User: The target is a double-stranded DNA-binding protein from a Thermoprotei archaeon.

Target sequence: MSEDKSLELLRKKKLLELQMKLLEKQLREKEPKISPKKILESVLTPKAKEILREARRQYPEATERVIEILANYVVEKGIKKIDGVTLYNIFLNLGLPVRIETKIVYKSRGEVKSIRELLKNKED

Starting nanobody, numbered sequentially: EVQLVESGGGLVQAGGSLGLSCSASGLIAFLLYVGWYRQAPGKQREFVARINALGSIQYADTVKGRFTISRDNAKNTVYLQMNSLKPEDTAVYYCSSLDFPLEEYWGQGTLVTVSS

A model of the two together, with the target as the first chain:
Amino acid sequence: MSEDKSLELLRKKKLLELQMKLLEKQLREKEPKISPKKILESVLTPKAKEILREARRQYPEATERVIEILANYVVEKGIKKIDGVTLYNIFLNLGLPVRIETKIVYKSRGEVKSIRELLKNKED
Amino acid sequence: EVQLVESGGGLVQAGGSLGLSCSASGLIAFLLYVGWYRQAPGKQREFVARINALGSIQYADTVKGRFTISRDNAKNTVYLQMNSLKPEDTAVYYCSSLDFPLEEYWGQGTLVTVSS
Repeated sequence: MSEDKSLELLRKKKLLELQMKLLEKQLREKEPKISPKKILESVLTPKAKEILREARRQYPEATERVIEILANYVVEKGIKKIDGVTLYNIFLNLGLPVRIETKIVYKSRGEVKSIRELLKNKED
Repeated sequence: EVQLVESGGGLVQAGGSLGLSCSASGLIAFLLYVGWYRQAPGKQREFVARINALGSIQYADTVKGRFTISRDNAKNTVYLQMNSLKPEDTAVYYCSSLDFPLEEYWGQGTLVTVSS
């Protein structure tokens, strides 16, 4: 093997080592011990989970993007609780108003209440 | 501590261009939306442009086609490129953000003057 080919082989080996080291770092960063989506699910109240289920039905593709964004936000900011009113307003401000059945409002004491007030009261 | 800081304001001739930027410090994440408002002397503050976390963009009709909003999430910064400026674009431009859960933040503003 010529000296030029030995040097080229050494450079290729060094490059491969660097590429493997970078790949290992990227894999380690993408494999958290606790998934952000599981942490998000753990901070959602029962009413918030209902809102999320309806959002997935009405806006399936956009809701998966919102879930990814929100899960990372919850981990980064240390959010401990997201109730139904908060989640509803997050979707609303992102241009994805989640429709809620009016019969649920009518059944709740025969009074017309805002969806925000009804969801807040039921989260208790 | 937690601040929105605008930069890039100044004096420019009509027909010219100017780029504004807004940087967030502290815990502001631009989760819901971030955008620009402006207020000319003696007028009410008006909406200019905004971008939300899903990348949806809105412009006021008075600036559509001339202004472009964009953001760099890695730098936590939003930009407003203003082209074909007119004297009526003269105003103090404010950066504003709505973050989680419904926290509103405002910058101190940067003056843009467009001369004839």

Model: All structures and binding effects here are computed predictions, untested by experiment.

User: I'm deciding whether to order the L27Q, A53I, L54I variant. Does it bind better or worse than the starting design?

Model: Worse; predicted binding drops. In CDR2, L54 rests against the target's R65, V66, L94 and L96, while I54 keeps only the backbone hydrogen bond to R65. I53 presses more closely than alanine on the target's I69 and L94, and CDR1 position 27 makes no lasting contact either way. The lost packing at 54 is a plausible cause, though the mutations aren't separated. The starting design remains the parent.

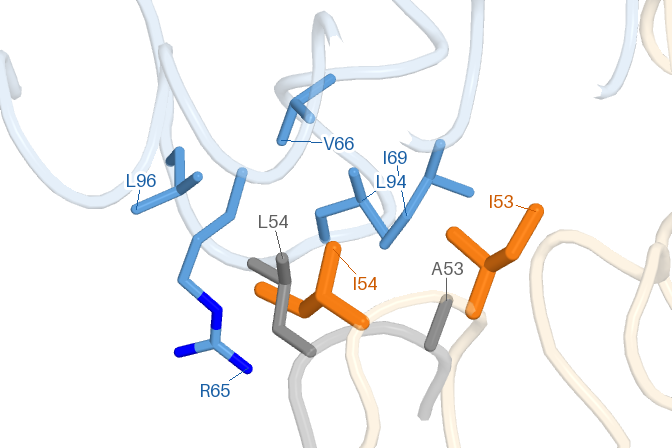
L54I and A53I beside target R65, V66, I69, L94 and L96, with old side chains gray, new ones orange and target residues blue. In every panel, a dashed line is a polar contact in that particular model; the description keeps to bonds found in a majority of the models.

User: Would L27F with L54Y make a stronger or a weaker candidate?

Model: Much weaker, the predictions suggest. The variant has no reliable bound model, so its contacts can't be read. Since L27 has no stable hold on the target, I suspect tyrosine is too bulky for the patch that L54 fits, but F27 could also contribute.

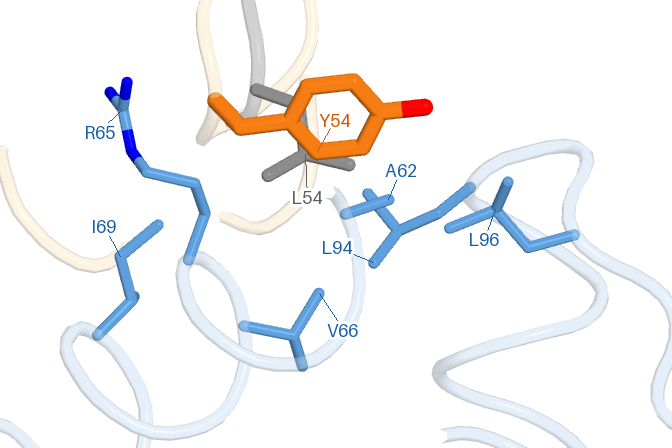
L54Y with target A62, R65, V66, I69, L94 and L96.

User: Would you keep F30H or drop it?

Model: Keep it; predicted binding improves, making this the parent. In CDR1, F30 has no consistent contact, whereas H30 grazes the target's E76. In CDR3, D99 gains a salt bridge to the target's K77, and L102 settles against its T86 and I90. A polar ring may suit this charged edge better and let the neighboring loop seat differently.

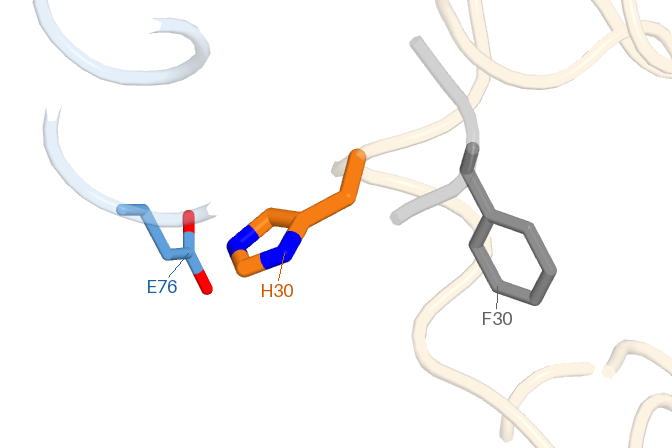
F30H near target E76.

User: Is R50L something I'd regret ordering?

Model: Probably; predicted binding gets far worse, and no convincing complex emerges. R50, in CDR2, only brushes the target's N93, which doesn't explain so large a loss. The arginine may help support the nanobody's own binding surface, and it stays.

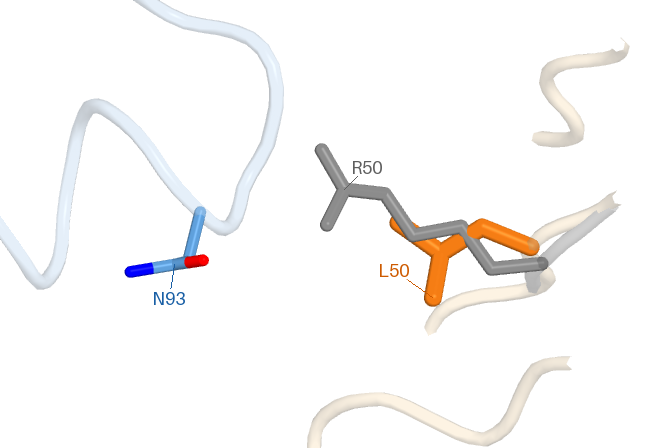
R50L near target N93, with the variant laid onto the parent's pose.

User: Does A53M bind better or worse than the parent?

Model: Far worse; modelled binding drops sharply. Methionine lies against the target's I69 and L94, which alanine only skims, but the binder's L102 loses contact with target I90. The long side chain may nudge the nanobody out of position, so more local contact need not mean a better overall fit.

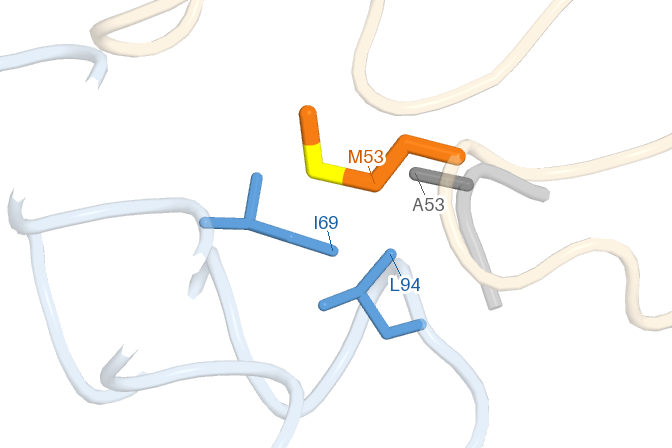
A53M beside target I69 and L94.

User: Is Y33Q with A53V a stronger or a weaker candidate?

Model: Stronger, by prediction, and it becomes the parent. V53 sits against the target's I69, firming up alanine's faint contact. In CDR1, Y33 leans on the target's N93, while Q33 hardly reaches it. Valine may supply enough hydrophobic surface without methionine's length, but either mutation could be responsible.

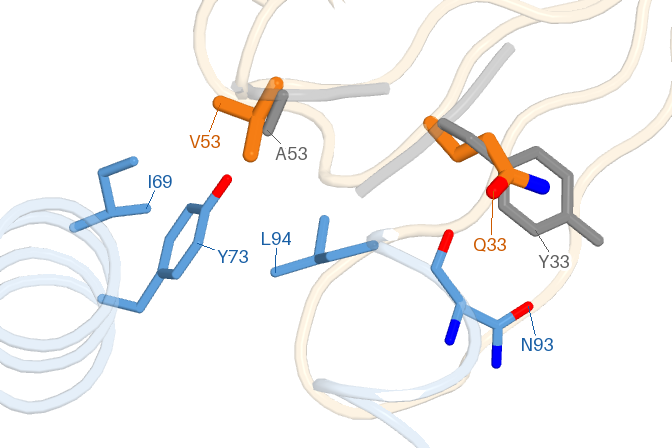
A53V and Y33Q with target I69, Y73, N93 and L94.

User: Should I keep or drop P101D?

Model: Either way; predicted binding stays about the same, so the parent stands. In CDR3, proline's light touch on the target's T86 and I90 gives way to an aspartate hydrogen bond with its Y73. The binder's H30 gains packing against target Y73, E76 and K77 but loses its backbone hydrogen bond to Y73. The binder's L32 also leaves Y73, and its D99 loses the salt bridge to K77. These gains and losses seem to cancel.

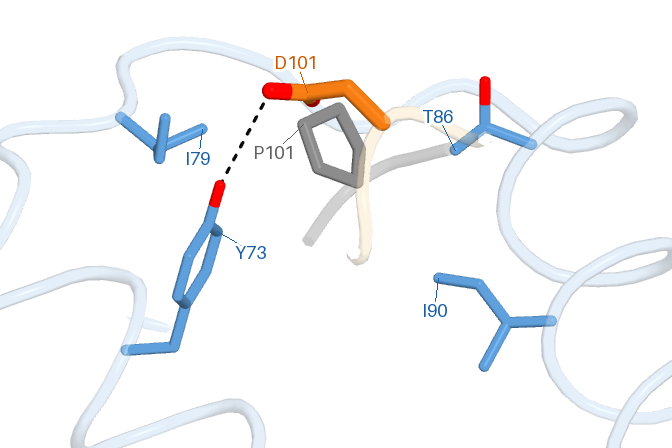
P101D with target Y73, I79, T86 and I90.

User: Would I regret ordering L32I, Q33N and P101D together?

Model: No, predicted binding improves, and all three enter the parent. In CDR1, L32 contacts the target's Y73 and I90, whereas I32 covers I90, N93 and L94. N33, like glutamine, only grazes target N93, and D101 again hydrogen-bonds to Y73. The binder's H30 gains packing on target Y73 and E76, and its F100 trades K77 for I69. The H30 backbone bond and D99 salt bridge disappear again.

Since P101D alone is neutral, the gain probably involves the CDR1 mutations, perhaps through better hydrophobic fit, though they may depend on D101.

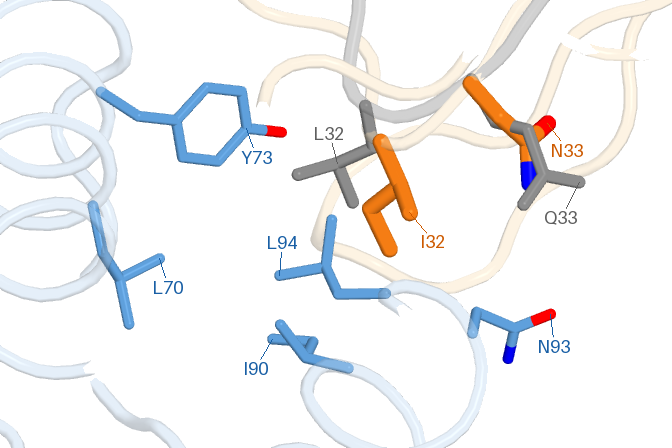
L32I and Q33N with target L70, Y73, I90, N93 and L94.

User: If I order H30Y with F100V, is binding better or worse?

Model: Much worse, according to the model. Y30 preserves histidine's packing on the target's Y73 and E76 and its hydrogen bond to E76. But where F100 spans the target's I69, L70, Y73 and I90, valine reaches only Y73. A new hydrogen bond from binder N33 to the target's N93 backbone and contact between binder L102 and target I90 don't compensate. Underfilling the hydrophobic site at 100 is the likelier cause, though H30Y isn't cleared.

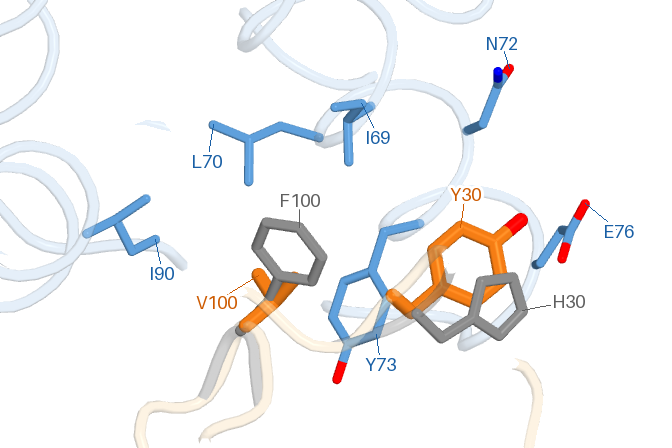
F100V and H30Y with target I69, L70, N72, Y73, E76 and I90, the parent laid onto the new pose.

User: Would L98R give a stronger or a weaker candidate?

Model: A far weaker one, as predicted. L98, in CDR3, rests on the target's N93, while arginine finds no stable partner. The binder's L54 also loses its backbone hydrogen bond to target R65. A long, charged side chain here may disturb the seating well beyond its own site.

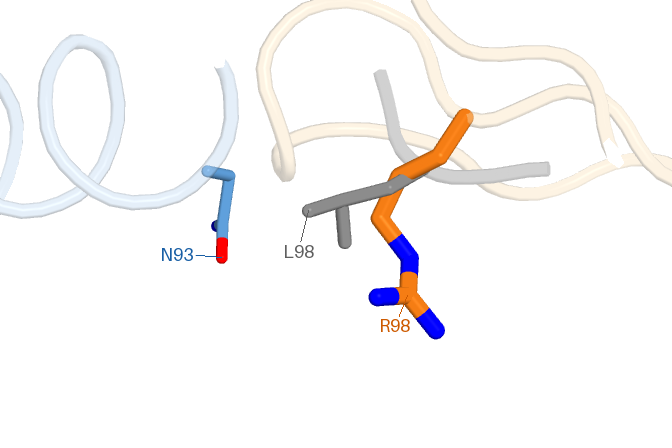
L98R near target N93.

User: Would you keep or drop the L27S, A29V, V53F variant?

Model: Drop it; predicted binding suffers. In CDR1, S27 loses leucine's glancing contact with the target's E76, and V29 touches its I69 as lightly as alanine does. F53 extends valine's contact with I69 to the target's V66 and L94. As with methionine, extra bulk at 53 may hinder the fit, but the other mutations could share the blame.

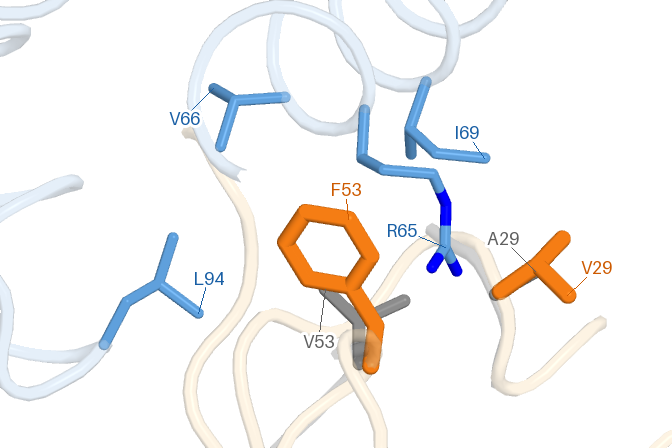
V53F and A29V with target R65, V66, I69 and L94.

User: Is F100P an order I'd regret?

Model: Probably; expected binding falls steeply, with no dependable bound structure. Proline removes the ring that lies against the target's I69, L70, Y73 and I90. It also restricts the backbone, which may distort CDR3.

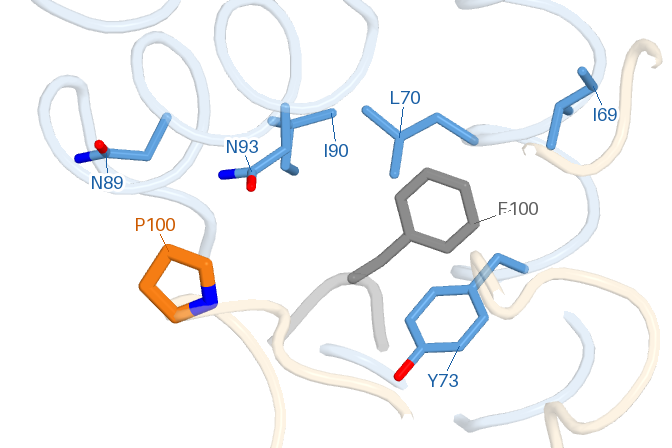
F100P with target I69, L70, Y73, N89, I90 and N93, the variant laid onto the parent's pose.

User: Does F100L bind better or worse than the parent?

Model: Worse; predicted binding drops, though less than with proline. Leucine holds on to the target's L70, Y73 and I90 but misses I69, even as the binder's L102 picks up I90. Hydrophobicity alone seems insufficient: this site apparently prefers phenylalanine's reach and flat ring, so F100 stays.

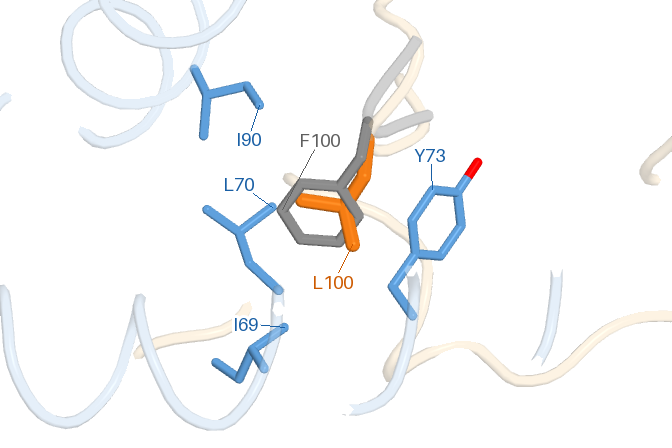
F100L with target I69, L70, Y73 and I90.

User: Is L54D a stronger or a weaker candidate?

Model: Much weaker, it seems from the modelling, which finds no trustworthy pose. Aspartate might look like a partner for the target's R65, but L54 hydrogen-bonds to that residue through the backbone and uses its side chain to pack against R65, V66 and L94. Putting a charge into that largely nonpolar contact is probably costly.

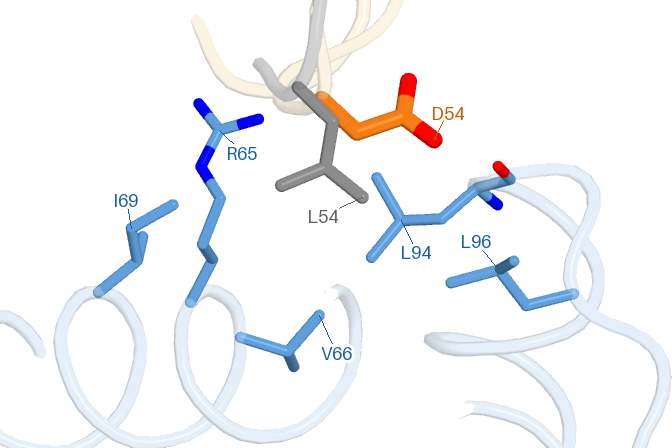
L54D with target R65, V66, I69, L94 and L96, the variant laid onto the parent's pose.

User: Do I keep I28L or drop it?

Model: Keep it; predicted binding improves, and this is the new parent. Neither residue at this CDR1 position stays in touch with the target, so contacts don't explain the gain. An effect on loop shape is possible.

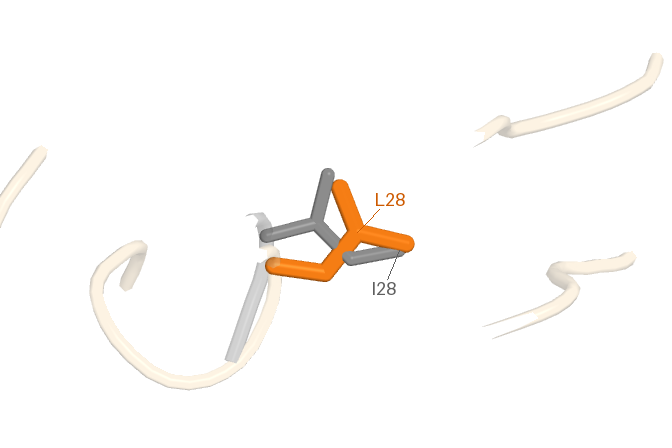
I28L, with no target residue close enough to be drawn.

User: Would I regret ordering V53Q?

Model: Probably; computed binding gets far worse. Valine's packing on the target's I69 dwindles to light contact with I69 and L94. The binder's L54 loses both its packing and its backbone bond with target R65, and its H30 comes away from K77. A longer, polar side chain seems poorly suited to this hydrophobic spot and may unsettle neighboring contacts.

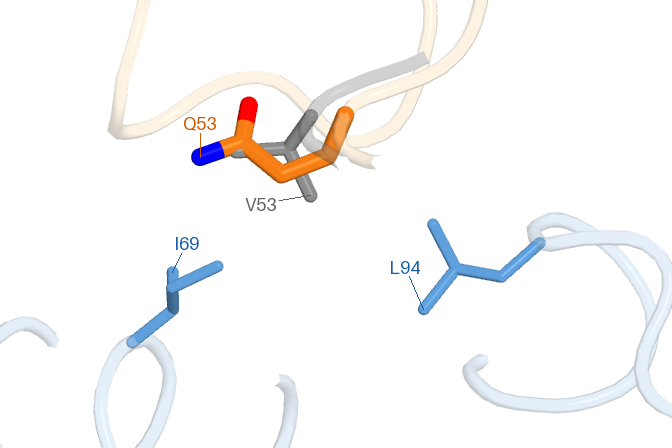
V53Q beside target I69 and L94.

User: Which design comes out best overall?

Model: The one carrying I28L, F30H, L32I, Y33N, A53V and P101D. It is predicted to bind far better than the starting design, with a confidently modelled interface.

Its sequence is: EVQLVESGGGLVQAGGSLGLSCSASGLLAHLINVGWYRQAPGKQREFVARINVLGSIQYADTVKGRFTISRDNAKNTVYLQMNSLKPEDTAVYYCSSLDFDLEEYWGQGTLVTVSS

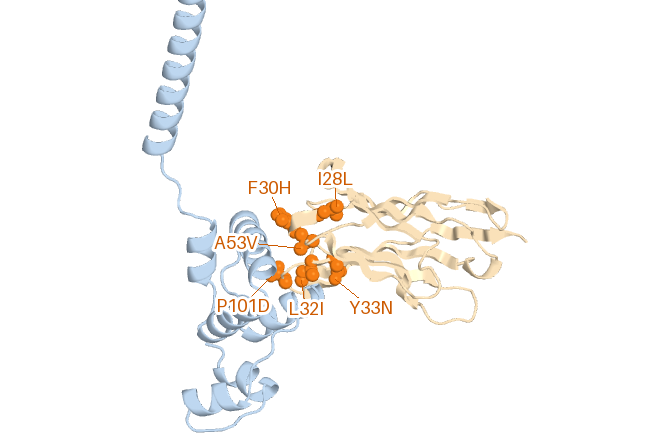
The final complex, with the target pale blue, the binder pale orange and side chains that differ from the start as orange spheres.

User: What does this target want from a binder?

Model: The predictions favor closely fitted hydrophobic side chains on its mostly helical surface. The binder needs a large aromatic residue at 100, with phenylalanine covering target I69, L70, Y73 and I90, and leucine at 54 against target R65, V66 and L94. Compact valine at 53 meets target I69, and isoleucine at 32 meets I90, N93 and L94, although both arrive alongside other mutations. Binder L98 rests on target N93, and L102 on T86 and N89.

Polar groups complete the modelled interface: the binder's H30 hydrogen-bonds to target E76, N52 to the L94 backbone, and D101 to Y73, though D101 brings no gain alone. R50 and L28 are favored despite little or no direct contact.

The predictions argue against shrinking F100, putting long or bulky residues at 53, replacing L54 or R50, and introducing charge at 54 or 98. They favor an added contact only when the rest of the interface stays well seated.